User: Which surface does this minibinder cover on its target, a GH3 family domain-containing protein from Streptomyces melanogenes?

Target: LSNTAGERLRDAHVLRALTTALAGGGLELRNTACRVRRDGRGTPAYEFALAPHTPWTDDETDRFLGRLDRALGDESPGYRRARAERRLGAPTALRLPADAFARDWQESVAGGIRPTQVKDRLFRQDPAQWRRLTGRTPE

Starting binder: SSEEEKEIERIIDEIVLELMEKGSHFQVRLAYLTLGSKFESDADFLRWFLKKVGIKESKYEKMSDEDIERLLKILTN

A model of the two together, with the target as the first chain:
């Protein structure tokens, strides 16, 4: 459950919204995770780390984010309300290499722990985990 | 037997590793949400998915339906 401004998003809400947003045009996504970005003076907003199979253009990314925003609102009345009332900004993207999540997972498995013990979390609010995945910390 | 159980656990680890290279948790969850109900069982779904993403059938053909369904729970948990 992710709830910064009343959106009350669960993993299933976001996964269904992603399915809807991807259905619209031949885009393929290998993996994604998100967090709420609130490290500026602006309204907090969801930031999606996107690892597409092939790099997306800016236009493809913007259209995907528009579809994702609408789909999140369809899944969660709280999200729709938070957006309409400007308590959340529109979702943003950080585009990653196709193998970024695999590399991050491999670092977690270092030292021989079983692959079945590593969680591939959708919501990643912890700054250290986000920085390891993305190579960036938006301060 | 204990040997068979150890072999199945090793196979599960190998499949999970290979799927992580391919984006396993996200892709399997996405496919299951959209297509899972079209299969007669969760085992049928995952066998189809593993073949679709290129896991050799020889790796999982020894697994029972119960083992396959356990693997699906691991991948979607």
């Amino acid at each position: 459950l992710s709830n910064t401004a009343g959106e009350r998003l669960r993993d299933a809400h976001v996964l269904r919204a992603l399915t809807t947003a991807l259905a619209g045009g031949g885009l393929e996504l290998r993996n994604t995770a998100c967090r709420v970005r609130r490290d500026g003076r602006g309204t907090p907003a969801y930031e999606f780390a996107l690892a597409p199979h092939t790099p997306w253009t800016d236009d493809e990314t913007d259209r995907f984010l528009g579809r994702l925003d609408r789909a999140l609102g369809d899944e969660s009345p709280g999200y729709r309300r938070a957006r309409a009332e400007r308590r959340l900004g529109a979702p943003t993207a950080l585009r990653l290499p196709a193998d970024a999540f695999a590399r991050d997972w491999q670092e977690s498995v270092a030292g021989g722990i079983r692959p079945t013990q590593v969680k591939d979390r959708l919501f990643r609010q912890d700054p250290a985990q986000w920085r390891r995945l993305t190579g960036r910390t938006p301060e | 037997s204990s040997e068979e159980e150890k072999e199945i656990e090793r196979i599960i680890d190998e499949i999970v590793l290979e799927l992580m290279e391919k984006g396993s948790h996200f892709q399997v969850r996405l496919a299951y949400l959209t297509l899972g109900s079209k299969f007669e069982s969760d085992a049928d779904f995952l066998r189809w998915f593993l073949k679709k993403v290129g896991i050799k059938e020889s790796k999982y053909e020894k697994m029972s339906d119960e083992d396959i369904e356990r693997l699906l729970k691991i991948l979607t948990n």

Reply: It covers helical patches around the target's Leu15 and Trp105, the stretch from Leu29 to Thr32, and another from Arg114 to Asp120. All structures and binding effects here are computed, not measured. Substitutions are always in the binder, and each design is compared with the current lead, initially the starting sequence.

User: Binder Glu9 forms a salt bridge with target Arg114, and Gln27 hydrogen-bonds to the backbone of target Leu29. What do Glu9Thr and Gln27Val do?

Reply: They are expected to reduce affinity. Both new residues merely graze those partners, so the lost polar contacts are a likely cause.

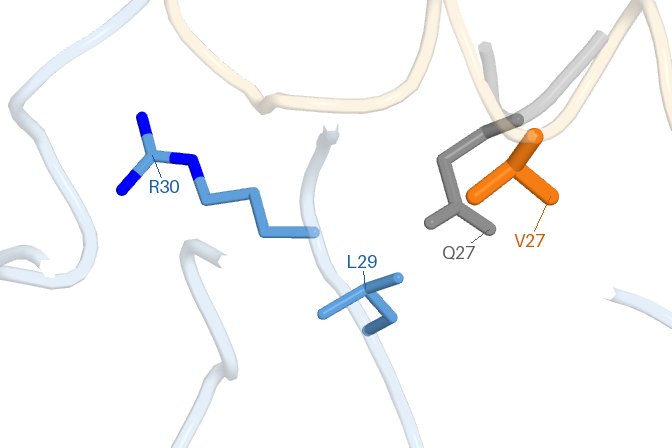
Gln27Val beside target Leu29 and Arg30, with the old side chain gray, the new one orange and target residues blue. The close-ups each come from a single predicted structure, whose polar contacts are dashed; the text counts only contacts that most of the models share.

User: Asp13 pairs with target Arg114 and touches Pro115, while His25 rests on target Asp120. What about Asp13His with His25Arg?

Reply: Predicted affinity is about unchanged. His13 keeps only Pro115, while Arg25 adds a hydrogen bond to the target's Val118 backbone, so loss and gain may cancel.

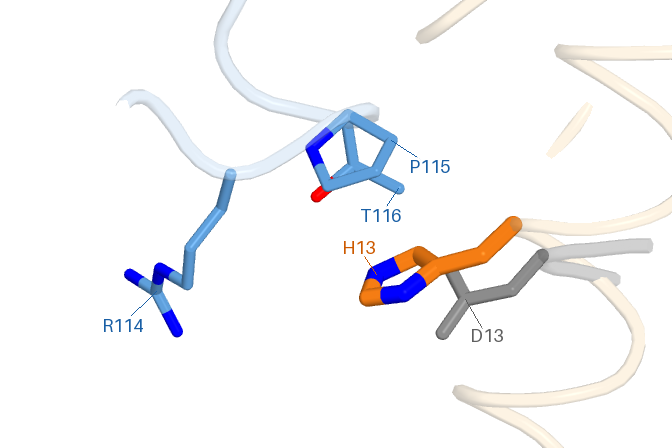
Asp13His near target Arg114, Pro115 and Thr116.

User: And Ile12Met with Leu17Ala? In the first helix, Ile12 grazes target Thr116 and Leu17 lies against target Trp105.

Reply: This design is expected to enhance affinity and becomes the current lead. Met12 and Ala17 keep the same partners, and binder Asp13 gains hydrogen bonds to Thr116. A smaller residue at 17 may let the helix settle closer, though neither substitution is isolated.

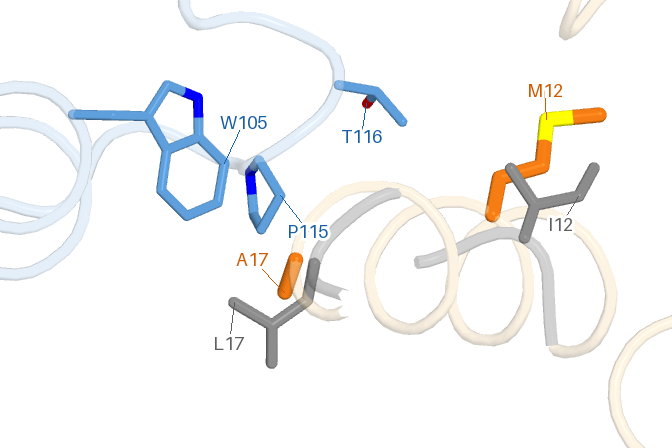
Leu17Ala and Ile12Met with target Trp105, Pro115 and Thr116.

User: In the second helix, His25 touches target Asp120, and Arg29 starts out contacting target Asp11 and Leu15. How do His25Arg and Arg29Lys fare?

Reply: Enhanced affinity is expected, and both carry forward into the current lead. Arg25 bonds to the target's Val118 backbone. Lys29 keeps Leu15 and forms a salt bridge and backbone hydrogen bond with Asp120. Two positive side chains probably suit this acidic spot.

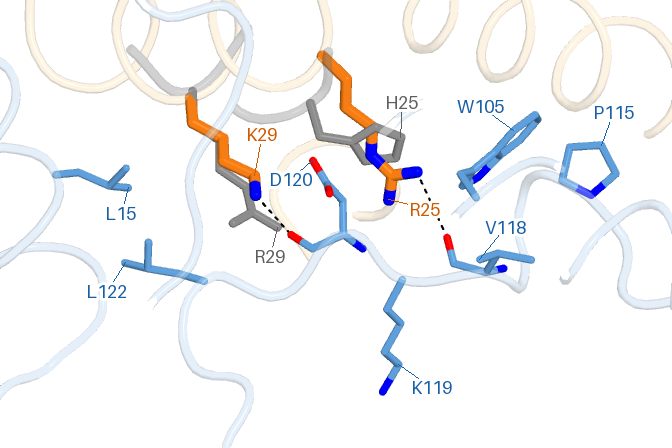
Arg29Lys and His25Arg around target Leu15, Val118 and Asp120.

User: Glu21 brushes target Arg30, Ala102 and Gln106, and Phe26 sits against target Leu18 and Arg30 through Thr32. What follows from Glu21Tyr and Phe26His?

Reply: They are expected to reduce affinity sharply. Tyr21 contacts Arg30 and Ala102, His26 moves toward target Leu15, Asp120 and Leu122, and binder Lys29 loses its bonds to Asp120. A polar ring may suit the phenylalanine's site poorly.

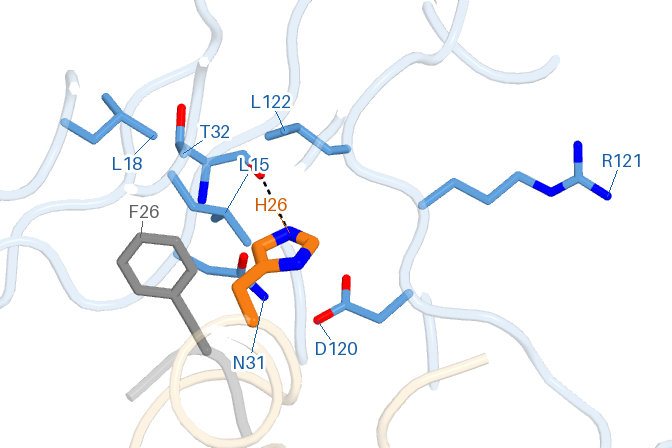
Phe26His among target Leu15, Thr32, Asp120 and Leu122.

User: What about Arg25Ile, where arginine contacts target Val118 and Asp120, together with Phe26Tyr at that same site?

Reply: A large reduction in affinity is expected. Ile25 loses the Val118 bond, Tyr26 trades Leu18 and Arg30 for target Leu15, and binder Lys29 loses its salt bridge. The missing charge or the added hydroxyl could be responsible.

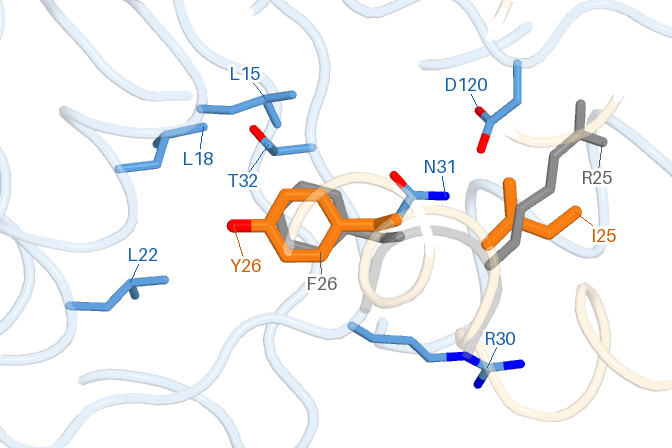
Phe26Tyr and Arg25Ile near target Leu15, Asn31, Thr32 and Asp120.

User: Loop residue Gly23 skims target Arg30, which Phe26 also touches. How do Gly23Asp and Phe26Asn compare?

Reply: Expected affinity falls steeply. Asp23 pairs with Arg30 and both new residues hydrogen-bond to target Asn31, but that apparently cannot replace Phe26's hydrophobic packing and the salt bridge binder Lys29 loses.

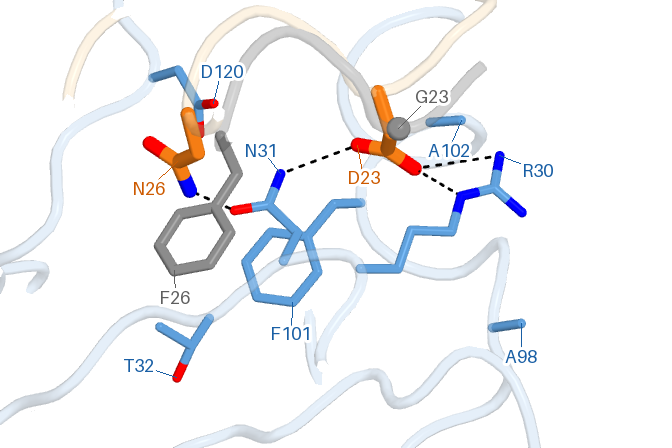
Phe26Asn and Gly23Asp beside target Arg30, Asn31 and Thr32.

User: Met20 leans on target Trp105, and Glu21 has only glancing contacts. What happens with Met20Gln and Glu21Asp?

Reply: Little change in affinity is expected, so the current lead stays. Gln20 still meets Trp105, perhaps because it resembles methionine in length, and Asp21 makes a backbone hydrogen bond to target Arg30.

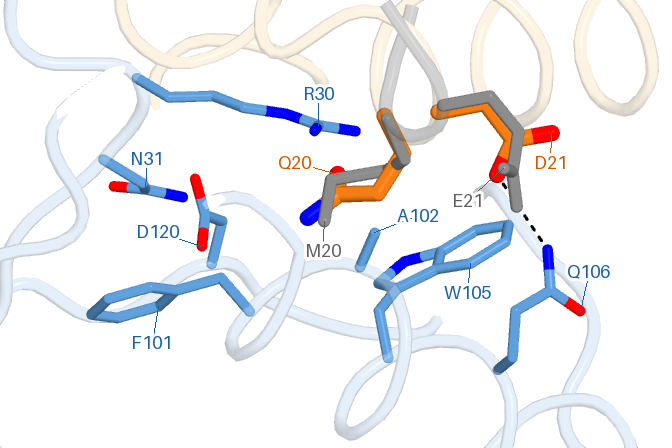
Met20Gln and Glu21Asp near target Arg30 and Trp105.

User: And Phe26Asp with Ile74Lys? Phe26 covers the target's strand, while Ile74, in the fourth helix, touches target Thr116.

Reply: The pair is expected to reduce affinity greatly. Lys74 keeps Thr116, but Asp26 pairs with target Arg30 and the whole binder shifts, pulling its Asp13 off Pro115 and Ala17 off Trp105. A charge at 26 plausibly favors a different placement.

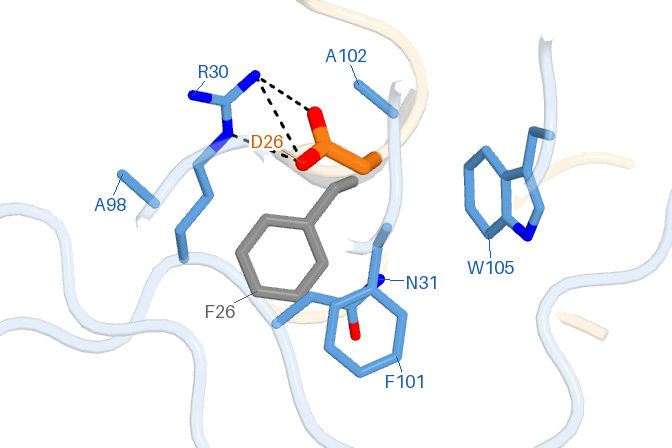
Phe26Asp with target Arg30, Asn31 and Trp105, the old binder overlaid on the new pose.

User: Glu21 lightly touches target Arg30, Ala102 and Gln106, and terminal Asn77 grazes target Lys119 and Asp120. What of Glu21Pro and Asn77Asp?

Reply: Reduced affinity is expected. Pro21 makes little contact, and Asp77 pairs with Lys119 while binder Lys29 loses its salt bridge. Proline may also strain the helix.

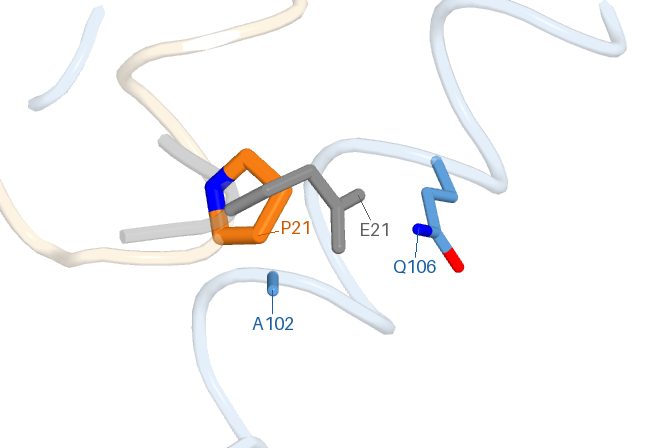
Glu21Pro near target Ala102 and Gln106.

User: Lys29 contacts target Leu15 and Asp120, and Asn77 is just within reach of Asp120. How do Lys29Trp and Asn77Trp do?

Reply: They are expected to reduce affinity. Both tryptophans lie on Leu15, which probably fails to repay the lost bonds to Asp120.

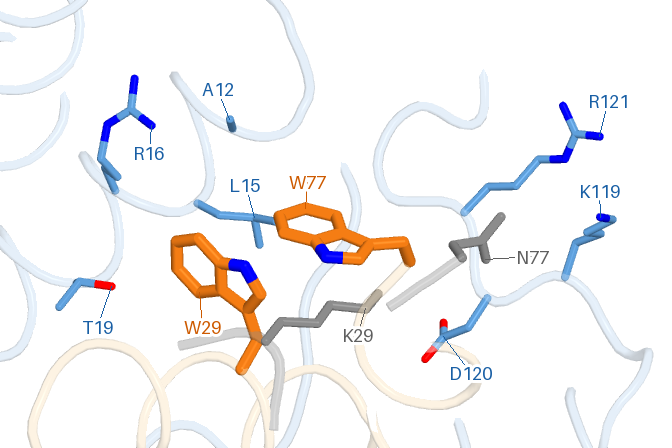
Asn77Trp and Lys29Trp around target Leu15 and Asp120.

User: Asp13 engages target Arg114, Pro115 and Thr116, and Gln27 bonds to target Leu29. What about Asp13Leu with Gln27Leu?

Reply: Affinity is expected to drop substantially. Leu13 retains only Pro115, Leu27 has no lasting partner, and binder Glu9 loses its salt bridge. Leucine cannot make side-chain hydrogen bonds, which likely matters here.

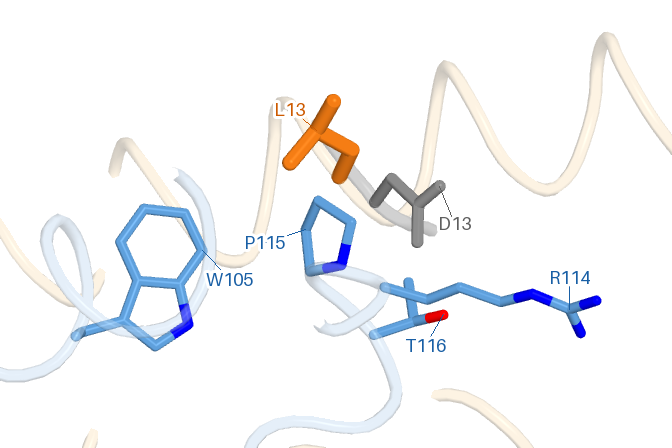
Asp13Leu beside target Arg114, Pro115 and Thr116.

User: Ala17 sits on target Trp105, and Gly23 skims target Arg30. What do Ala17Ser and Gly23Pro bring?

Reply: They are expected to reduce affinity markedly. Ser17 still meets Trp105, and Pro23 touches target His53. The contacts hardly explain this, though proline could distort a loop that relies on glycine's flexibility.

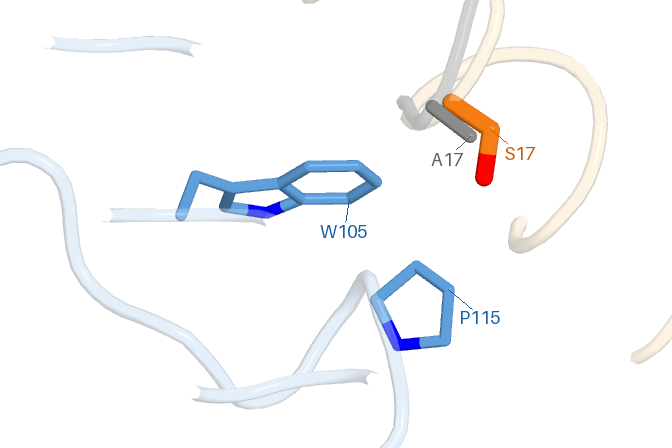
Ala17Ser with target Trp105 and Pro115.

User: Phe26 lies against target Leu18 and Arg30 through Thr32, while loop residue Ser64 has no regular partner. What about Phe26Leu and Ser64Asp?

Reply: The design is expected to enhance affinity and becomes the current lead. Leu26 nestles against target Leu29 and Asn31, although binder Arg25 loses its Val118 bond. A compact hydrophobic side chain may fit better. Asp64 stays clear of the target, but an indirect contribution remains possible.

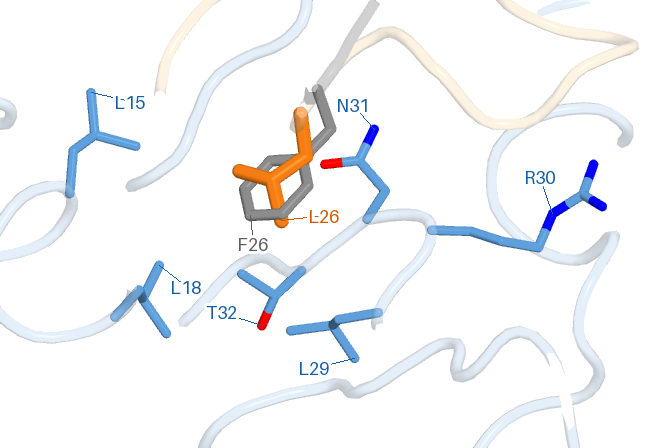
Phe26Leu among target Leu18, Leu29 and Asn31.

User: With Lys29 bonded to target Asp120 and Asn77 grazing it, how do Lys29Glu and Asn77Arg fare?

Reply: Lower affinity is expected. Glu29 keeps only target Leu15, and Arg77 just brushes target Thr116. Reversing the charge near Asp120 is the likely cost.

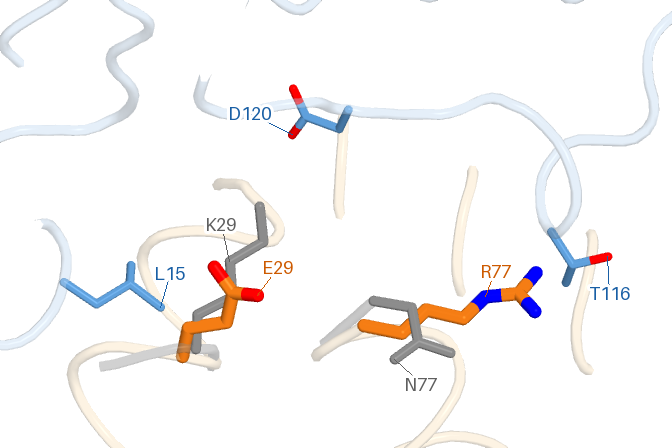
Lys29Glu and Asn77Arg near target Leu15, Thr116 and Asp120.

User: Glu9 pairs with target Arg114, and Glu21 now makes a backbone hydrogen bond to target Arg30. What about Glu9Asp and Glu21Asp?

Reply: Affinity is expected to hold about level. Asp21 keeps its bond and Asp9 touches Arg114 without a salt bridge, suggesting that this bridge is dispensable.

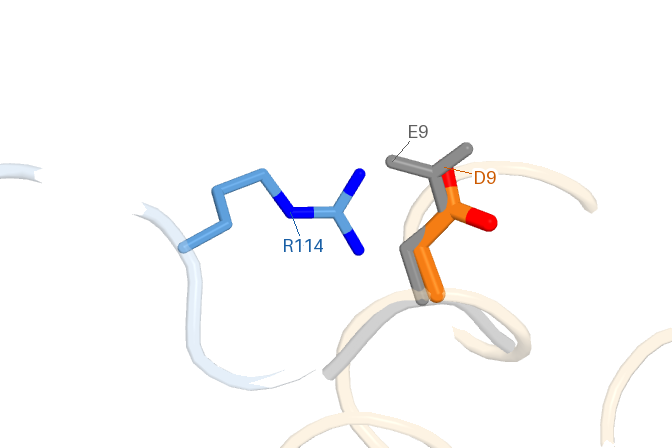
Glu9Asp beside target Arg114.

User: Met12 grazes target Thr116, and Ile74 rests on it. What do Met12Asn and Ile74Gln do?

Reply: Together they are expected to reduce affinity. Both make only faint contact, and binder Asp13 loses a hydrogen bond to Thr116. Looser packing around that threonine may be why.

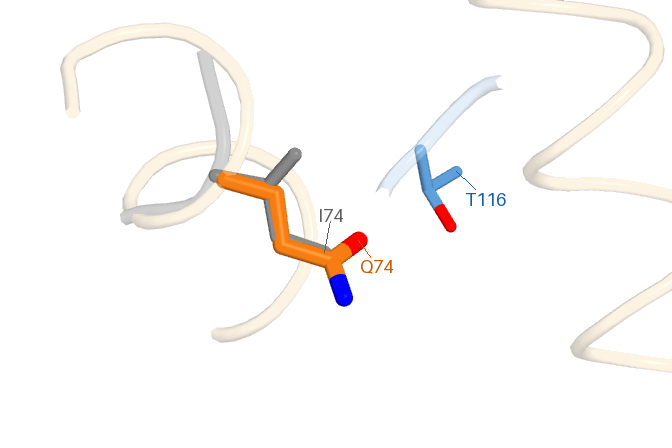
Ile74Gln next to target Thr116.

User: And Glu9Gln with Ile74Glu, where the old residues contact target Arg114 and Thr116 respectively?

Reply: No clear change in affinity is expected. Gln9 stays against Arg114 and hydrogen-bonds to Thr116, while Glu74 bonds to target Gln117. These bonds may offset the lost salt bridge and packing.

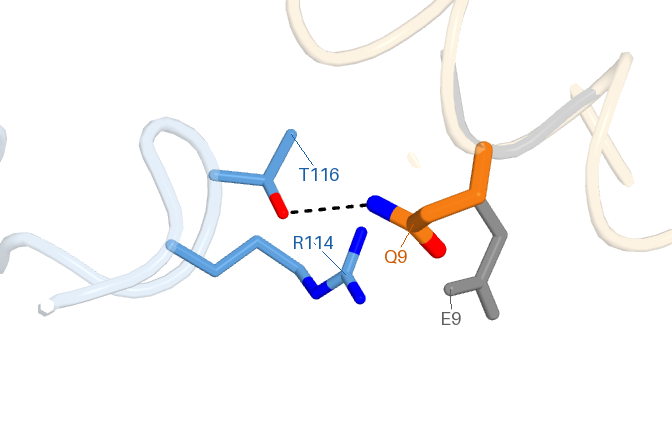
Glu9Gln with target Arg114 and Thr116.

User: Glu9 and Lys29 form salt bridges with target Arg114 and Asp120. What happens with Glu9Arg and Lys29Glu?

Reply: This swap is expected to reduce affinity. Arg9 sits close to the like-charged Arg114 and Glu29 loses Asp120, so mismatched charges probably explain it.

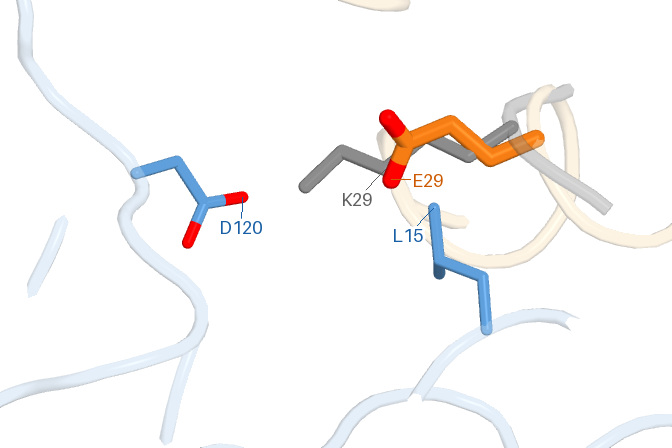
Lys29Glu near target Leu15 and Asp120.

User: Which design is best overall, and what does this target want?

Reply: The best carries Ile12Met, Leu17Ala, His25Arg, Phe26Leu, Arg29Lys and Ser64Asp. It is expected to enhance affinity greatly over the start, and its interface is predicted with confidence.

Final binder: SSEEEKEIERIMDEIVAELMEKGSRLQVKLAYLTLGSKFESDADFLRWFLKKVGIKESKYEKMDDEDIERLLKILTN

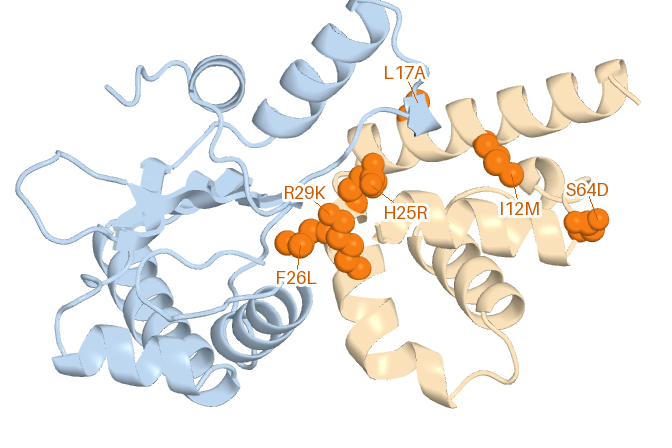
The whole final complex, with the target pale blue, the binder pale orange and side chains that differ from the start as orange spheres.

Reply: Since substitutions come in pairs, preferences at single positions are inferences. On the first helix, the predictions favor Asp13 facing the target's Arg114 to Thr116, with Val16, a small Ala17 and Met20 against target Trp105. On the second, they favor positive Arg25 and Lys29 at target Asp120, a hydrophobic Leu26 against target Leu29 and Asn31, and Leu30 and Leu33 covering target Leu15.

There is some latitude in the binder: aspartate or glutamine at 9, glutamine at 20, aspartate at 21 and glutamate at 74 all appear in designs with little predicted change. The predictions argue against polar or charged residues at 26, glutamate or tryptophan at 29, arginine at 9, leucine at 13, aliphatic replacements for Gln27, proline at 21, and replacing Gly23.